# Mutating a nanobody against a Flavobacteriaceae protein tyrosine phosphatase

The surface this nanobody covers combines helices and loops, with nonpolar side chains set among polar and charged ones. It belongs to a protein tyrosine phosphatase from Flavobacteriaceae, and the sequence may represent just one domain.

Target: MSEQPSKKEFYRLEDFGIKTILNFRRLKDDAKKAKGTQLQLEHLPLKAAEINEKDIITGLQIINTAQKPILIHCWHGSDRTGVMTAAYRIVFENWSKEDAIKEFRRPEFGYHEKWYPNLVDLLNDLDVTKIRDELGL

Starting nanobody: EVQLVESGGGLVQAGGSLRLFCAASGFTLSKYPTAWLRQAPGKRREWVALIDTYGITYYADSVKDRFTISRDNAKNTVSLQMNSLKPEDTAIYFCARIAPGEPPLWGQGTQVTVSS

This is the structural model for those sequences.
């Protein structure tokens, strides 16, 4: 039912201190719903089956530079947000790939590994040193 | 009946620590972003910390590196660990559920008083 915040809900997000919204959804963005707020809107359309390291770098750069708090969503499914969160753990919080993947696989995150096994492969293959250099870390 | 209840407030000396708890009943807390806000006497309510549904945390500049928000899914609680407390941290602290399509859900607040 509730796939995205309504316009009224966008005003409430600003009241709770949210500064930035990052949306991974391919077909919609938040611009019309956020009209009249001071929310910073970032859109990085992703397909779970096709996410690559460049997408990870782009997403992490947006998160790194955005005004916080940042709300990250794709409103449908958890695969795209989950893999980006795992990459965040590895790159910004210095988690091992093993620990980040273990968290990503926890049932409450809703990762569809059968359909998107590429996402674990992606995390294992990340060149963390390169990514940190590109992010200025 | 859905509700949030804050606890753990009290009087503490400057430089001390305190841990606040926000317990949810009637809903699963981890399905929603949760924020801590505070209101000092004569001031507007201000945001302090936020934890999203995926567990990423954010902090206001004034509390960064001193406060830690965390969530315990088994206990259905969010907590705020407050270290290196200062008199300016004195306020009523509220937790809030951020829920698209619904009115905000607030707790009753818990008083934190930091003496010099």
């Amino acid at each position: 039912m509730s796939e995205q915040p309504s316009k009224k809900e966008f005003y409430r997000l600003e009241d709770f201190g949210i500064k930035t919204i990052l949306n991974f959804r391919r077909l919609k963005d938040d611009a019309k719903k956020a009209k009249g707020t001071q929310l910073q809107l970032e859109h990085l359309p992703l397909k779970a089956a096709e996410i690559n390291e460049k997408d990870i770098i782009t997403g992490l750069q947006i998160i790194n530079t955005a005004q916080k708090p940042i709300l990250i969503h794709c409103w449908h499914g958890s695969d795209r947000t989950g893999v980006m969160t795992a990459a965040y753990r590895i790159v910004f919080e210095n988690w091992s790939k093993e620990d980040a993947i273990k968290e990503f696989r926890r049932p409450e995150f809703g990762y569809h590994e059968k359909w998107y096994p590429n996402l674990v492969d992606l995390l294992n293959d990340l060149d963390v040193t390169k990514i940190r250099d590109e992010l200025g870390l | 009946e859905v509700q949030l209840v804050e606890s753990g407030g009290g009087l503490v000396q400057a430089g001390g620590s305190l841990r606040l708890f926000c317990a949810a009943s009637g809903f699963t807390l981890s399905k929603y972003p949760t924020a801590w806000l505070r209101q000092a006497p004569g001031k507007r309510r201000e945001w302090v910390a936020l934890i999203d549904t995926y567990g990423i945390t954010y902090y206001a500049d004034s509390v960064k590196d001193r406060f830690t928000i965390s969530r315990d899914n088994a206990k259905n609680t969010v907590s705020l660990q407050m270290n290196s407390l200062k008199p300016e941290d004195t306020a009523i602290y509220f937790c809030a559920r951020i829920a698209p399509g619904e009115p905000p859900l607030w707790g009753q607040g818990t008083q934190v008083t930091v003496s010099s």

Every structure and binding effect here is predicted by computation, not measured. Residues are numbered sequentially along each chain, without an antibody numbering scheme. Each candidate mutates the current lead, initially the starting nanobody, and is compared with it.

## R97->A

Problem: Binder R97, in CDR3, has no lasting contact with the target. If it becomes alanine, which way does binding move?

Solution: Probably nowhere; the prediction stays flat. Alanine makes no lasting contact either, so the arginine seems dispensable. The current lead stands.

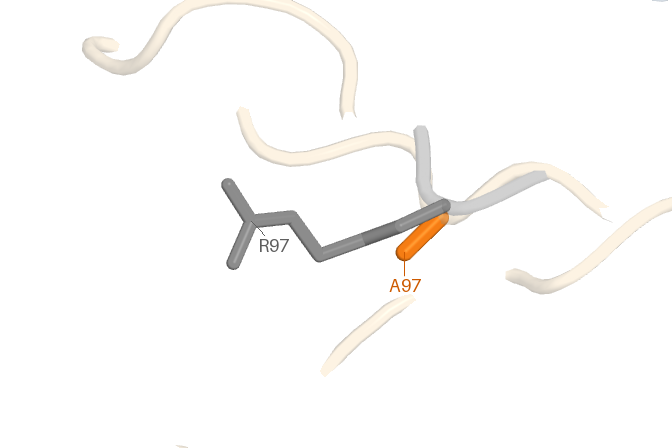
R97->A, with no target residue near enough to draw; close-ups show old side chains in gray, new ones in orange and target residues in blue. Each close-up shows one of several predicted models, with close polar atoms joined by dashes; the text follows the consensus of the predictions, so the two can differ.

## L50->M

Problem: Binder L50, in CDR2, grazes target I18 and P69. Does methionine reduce binding?

Solution: No, predicted binding holds. The flexible methionine rests more fully against both residues, but this brings no clear gain, and leucine stays.

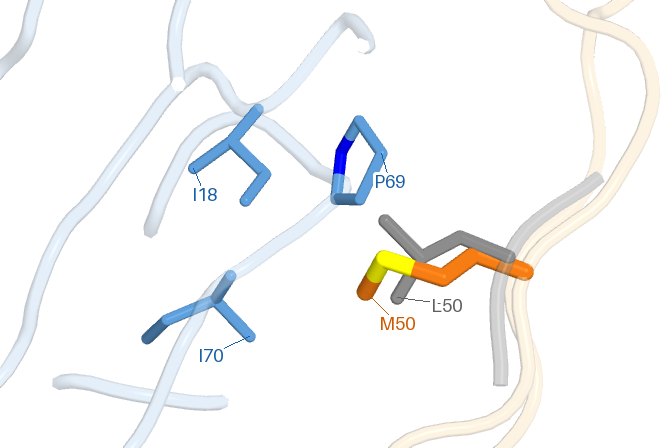
L50->M beside target I18, P69 and I70.

## P104->T

Problem: Binder P104, in CDR3, lies against target R12 and F16. Would threonine be worth keeping?

Solution: Not especially; modelled binding barely changes. Threonine retains F16 and loses R12, apparently at little cost. Proline remains.

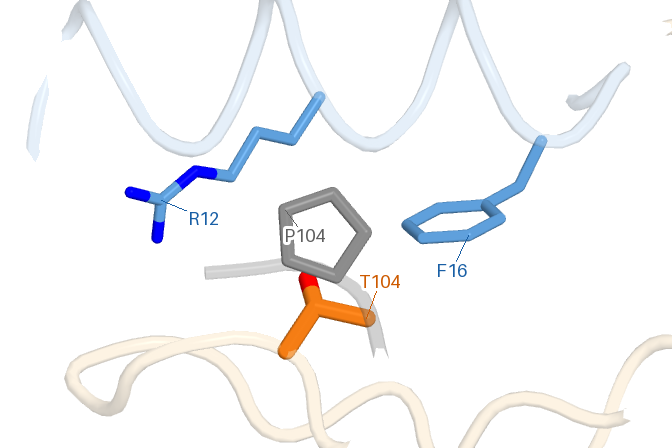
P104->T beside target R12 and F16.

## Y54->V

Problem: Binder Y54, in CDR2, contacts target T81 and T85. Is valine likely to make the binder stickier?

Solution: No, predicted binding is about the same. The nanobody repositions, with valine meeting target T85 and Y88 and forming a backbone hydrogen bond to R89. Binder P104 trades target R12 for Y11, and binder W106 reaches target P5 and Y11. Gains and losses may cancel, and the current lead stands.

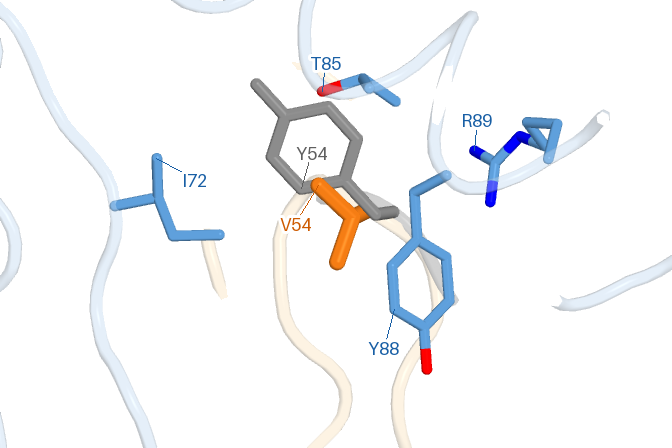
Y54->V near target T85, Y88 and R89, with the old binder overlaid on the new pose.

## Y58->E

Problem: Binder Y58, in CDR2, rests on the target loop at K68, P69 and I70. Does glutamate improve or worsen binding?

Solution: Neither; it looks neutral in the model. Glutamate keeps P69 and hydrogen-bonds to the I70 backbone, while binder I56 gains target R89. These contacts may offset the missing ring. The mutation is set aside.

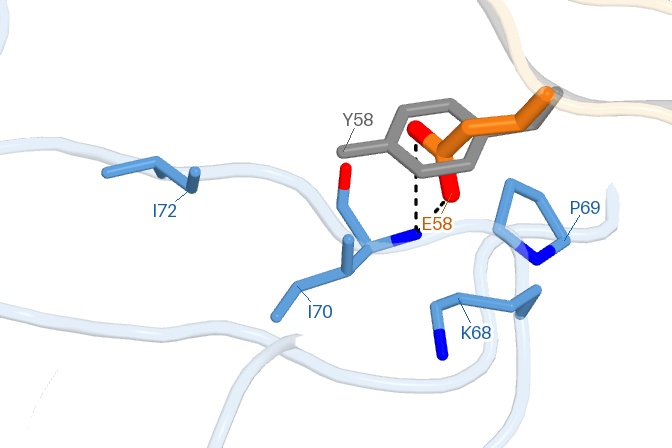
Y58->E beside target K68, P69 and I70.

## I98->V

Problem: Binder I98, in CDR3, leans on target F16. With valine there, which way does binding move?

Solution: Upward, the model predicts. Valine keeps the F16 contact, binder A35 gains one, and framework W47 hydrogen-bonds to the F16 backbone. Trimming a methyl group may let these neighbours settle closer. This candidate becomes the current lead.

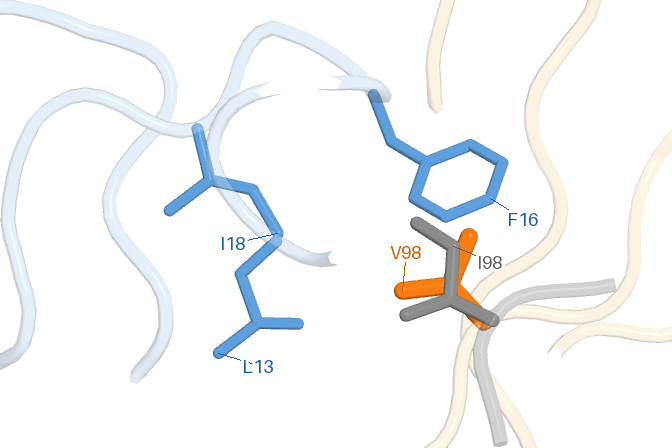
I98->V beside target L13, F16 and I18.

## T53->L

Problem: Binder T53, in CDR2, only brushes target F109. Does leucine reduce binding?

Solution: No, computed binding holds. Leucine is just as peripheral, so its extra nonpolar surface seems to go unused. Threonine stays.

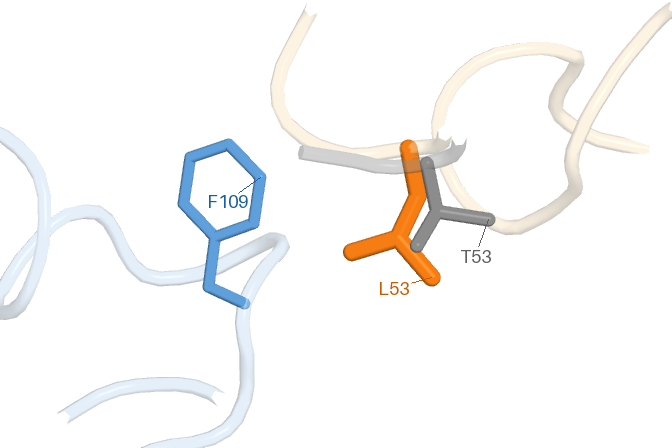
T53->L near target F109.

## Y54->N

Problem: In the current lead, binder Y54 contacts target T81, T85 and F109 and makes a backbone hydrogen bond to R89. Would asparagine be worth keeping?

Solution: No, predicted binding declines. Asparagine keeps the R89 bond and adds a hydrogen bond to T85, but loses T81 and F109. Since valine is tolerated in the starting design, this patch may value nonpolar surface more than a ring as such. Tyrosine stays.

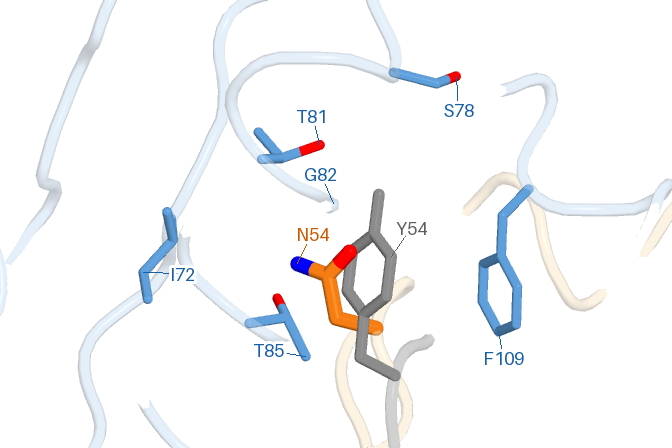
Y54->N near target T81, G82, T85 and F109.

## Y58->F and V98->Y

Problem: Binder Y58 now touches target K68 and P69, and binder V98 touches target F16. Are phenylalanine at 58 and tyrosine at 98 likely to make the binder stickier?

Solution: Yes, far stickier by prediction, and both enter the current lead. Binder F58 contacts target K68 and I70. Binder Y98 spans target E9, L13 and F16 and hydrogen-bonds to E9.

The nanobody also moves: its P33 and L50 reach target F16, its L37 and W47 leave that residue, and W47 meets target K68. Tyrosine plausibly suits a helix face offering both nonpolar surface and a carboxylate, but neither mutation is tested alone, so neither can claim the gain.

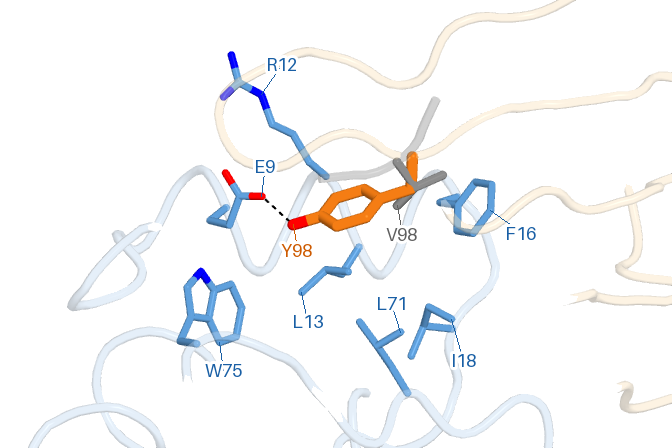
V98->Y among target E9, R12, L13 and F16.

## F58->I and P103->E

Problem: Binder F58 lies against target K68 and I70, and binder P103, in CDR3, against target R12. Do isoleucine at 58 and glutamate at 103 improve or worsen binding?

Solution: They worsen it in the model and are dropped. Isoleucine keeps only K68, and binder L50 loses target P69. Glutamate forms a salt bridge with R12 but sits near the like-charged target D15. Lost packing, repulsion or both could be responsible.

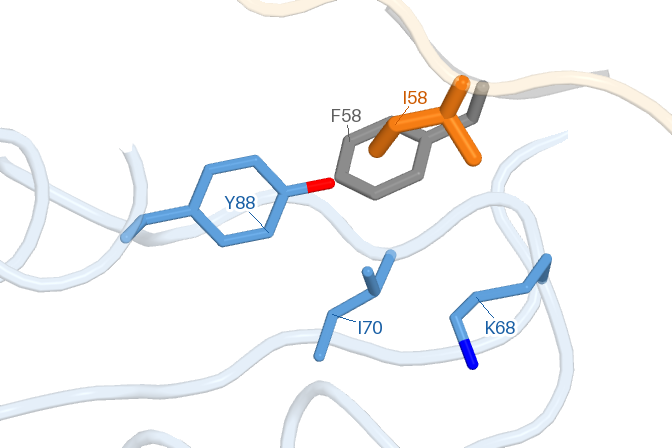
F58->I near target K68, I70 and Y88.

## L50->P and F58->L

Problem: Binder L50 contacts target F16 and P69, while binder F58 contacts target K68 and I70. With proline at 50 and leucine at 58, which way does binding move?

Solution: Steeply downward, most likely, and the current lead stands. The model cannot place this candidate reliably, so its contacts are unknown. Proline may distort the strand leading into CDR2, though the loss of the ring could also matter.

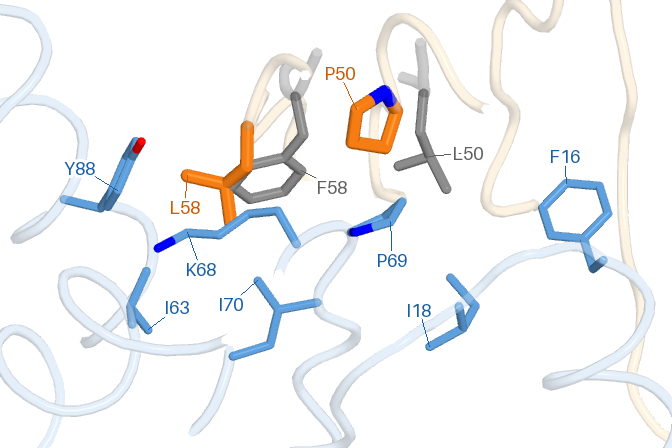
L50->P and F58->L near target F16, K68, P69 and I70.

## R97->W and A99->L

Problem: In CDR3, binder R97 skims target F16 and binder A99 skims target E9. Do tryptophan at 97 and leucine at 99 reduce binding?

Solution: Yes, they reduce predicted binding and are discarded. Neither larger side chain engages the target further, and binder P104 loses target R12. The added bulk may disturb the loop, but the contacts do not single out either mutation.

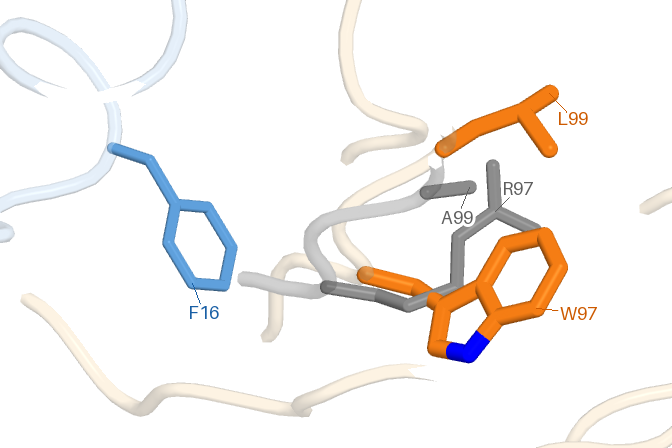
R97->W and A99->L near target F16.

## I56->L

Problem: Binder I56, in CDR2, nestles against target T85, Y88 and R89. Would leucine be worth keeping?

Solution: Not especially; computed binding barely changes. Leucine covers the same residues, suggesting that either branching pattern fits. Isoleucine remains.

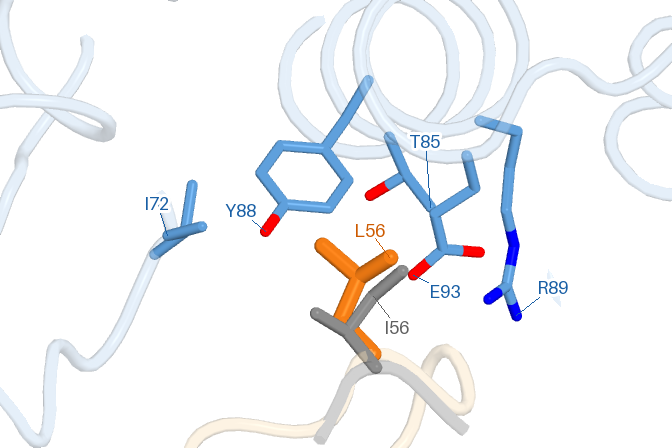
I56->L beside target T85, Y88 and R89.

## P33->W

Problem: Binder P33, in CDR1, sits against target F16. Is tryptophan likely to make the binder stickier?

Solution: No, it is predicted to be far less sticky. Tryptophan adds target I18 and L71, and binder P100 reaches target W75. However, binder L50 loses target P69, and target R12 loses both its contact with binder P103 and its hydrogen bond to the binder G101 backbone. The large ring probably pushes its neighbours out of place, and proline stays.

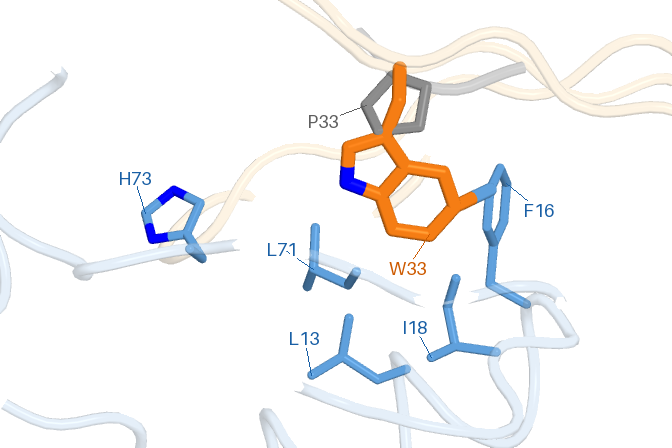
P33->W among target F16, I18 and L71.

## P33->A and Y54->F

Problem: Binder P33 touches target F16. Binder Y54 covers target T81, G82, T85 and F109, with a backbone hydrogen bond to R89. Do alanine at 33 and phenylalanine at 54 improve or worsen binding?

Solution: They worsen predicted binding, so the current lead stands. Phenylalanine preserves the tyrosine's contacts, whereas alanine hardly reaches F16 and binder P104 loses target R12. That casts suspicion on position 33, although the paired test cannot clear position 54.

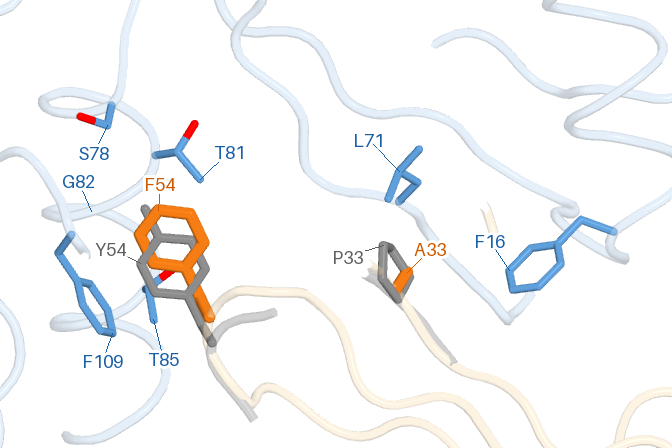
P33->A and Y54->F with target F16, T81, T85 and F109.

## I56->G

Problem: Binder I56 rests against target T85, Y88 and R89. If it becomes glycine, which way does binding move?

Solution: Sharply downward, the model predicts, and no dependable placement emerges. Glycine removes the side chain and may loosen CDR2. Together with the tolerance of leucine, this suggests a need for nonpolar bulk. Isoleucine stays.

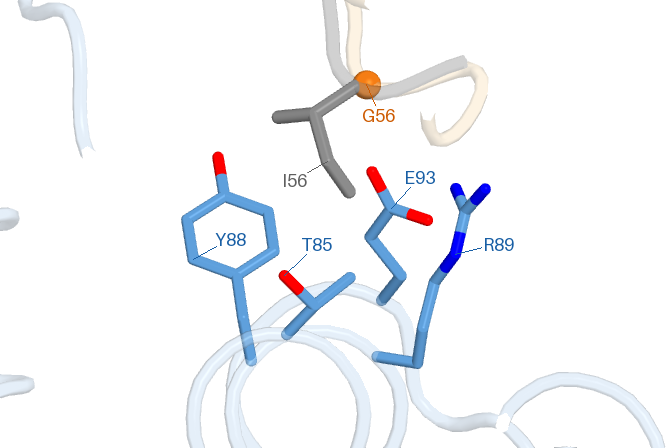
I56->G near target T85, Y88 and R89, with the candidate overlaid on the earlier pose.

## F58->S

Problem: Binder F58 lies along target K68 and I70. Does serine reduce binding?

Solution: Yes, predicted binding falls greatly, and phenylalanine stays. Serine touches only target P69. Binder P33 gains target L71, but binder I56 loses target R89, and binder P103 and P104 lose target R12. Serine may be too short to brace this loop, whereas the longer glutamate, tolerated in the starting design, hydrogen-bonds to it.

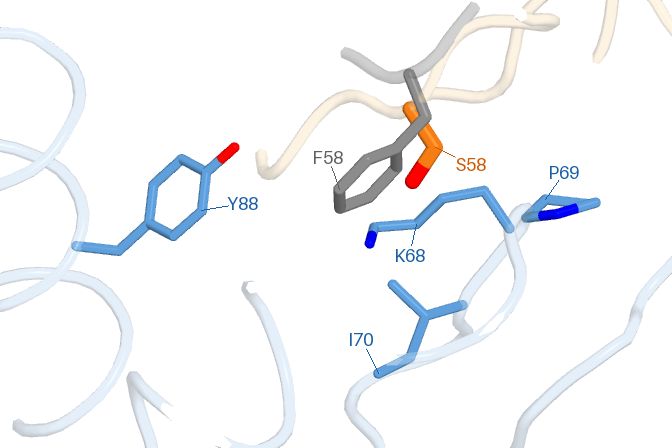
F58->S near target K68, P69 and I70.

## P104->I

Problem: Binder P104 contacts target R12 and F16. Would isoleucine be worth keeping?

Solution: Yes, predicted binding improves, and this becomes the current lead. Isoleucine holds both contacts. The binder E102 backbone gains a hydrogen bond to R12, while binder P103 lets go of it. Replacing proline may free the loop to adjust, and since threonine brings no gain in the starting design, the larger nonpolar side chain may matter too.

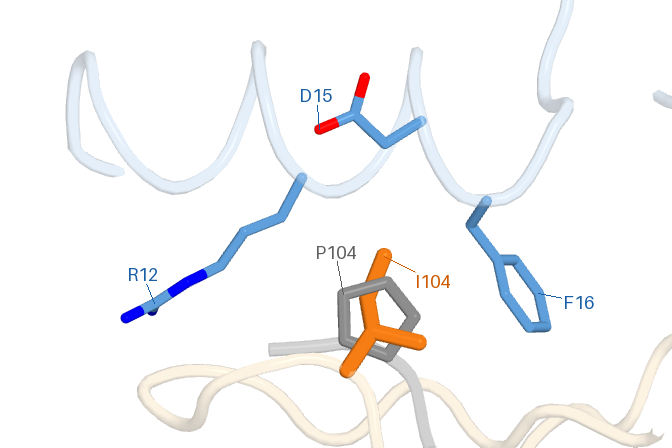
P104->I beside target R12, D15 and F16.

## The final design

The best design overall carries Y58->F, I98->Y (by way of valine) and P104->I. It is predicted to bind far better than the starting nanobody, and its interface is modelled with confidence.

Final nanobody: EVQLVESGGGLVQAGGSLRLFCAASGFTLSKYPTAWLRQAPGKRREWVALIDTYGITFYADSVKDRFTISRDNAKNTVSLQMNSLKPEDTAIYFCARYAPGEPILWGQGTQVTVSS

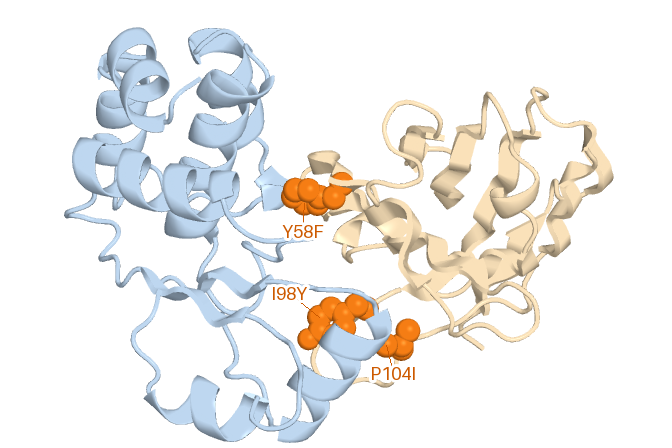
The whole final complex, with the target pale blue, the binder pale orange and side chains that differ from the start as orange spheres.

## What the target wants from a binder

The predictions favor a close nonpolar collar around target F16, formed by binder P33, A35, L50, A96, Y98 and I104. Compact proline suits position 33, and isoleucine suits 104. Tyrosine at 98, adopted together with F58, also reaches target L13 and C74 and hydrogen-bonds to E9. The backbones of binder G101 and E102 add hydrogen bonds to target E9 and R12, respectively.

In CDR2, the predictions favor nonpolar surface at 54 against target T81, T85 and F109, and isoleucine or leucine at 56 against target T85, Y88 and R89. Phenylalanine at 58 covers the target K68 to I70 loop alongside binder W47, while binder D52 hydrogen-bonds to target H73.

They argue against tryptophan at 33, asparagine at 54, glycine at 56 and serine at 58. Proline at 50, glutamate at 103 and bulk at 97 and 99 also deserve caution, though each appears only in a paired test. A new contact is a poor guide by itself, because it can come at the expense of the surrounding fit.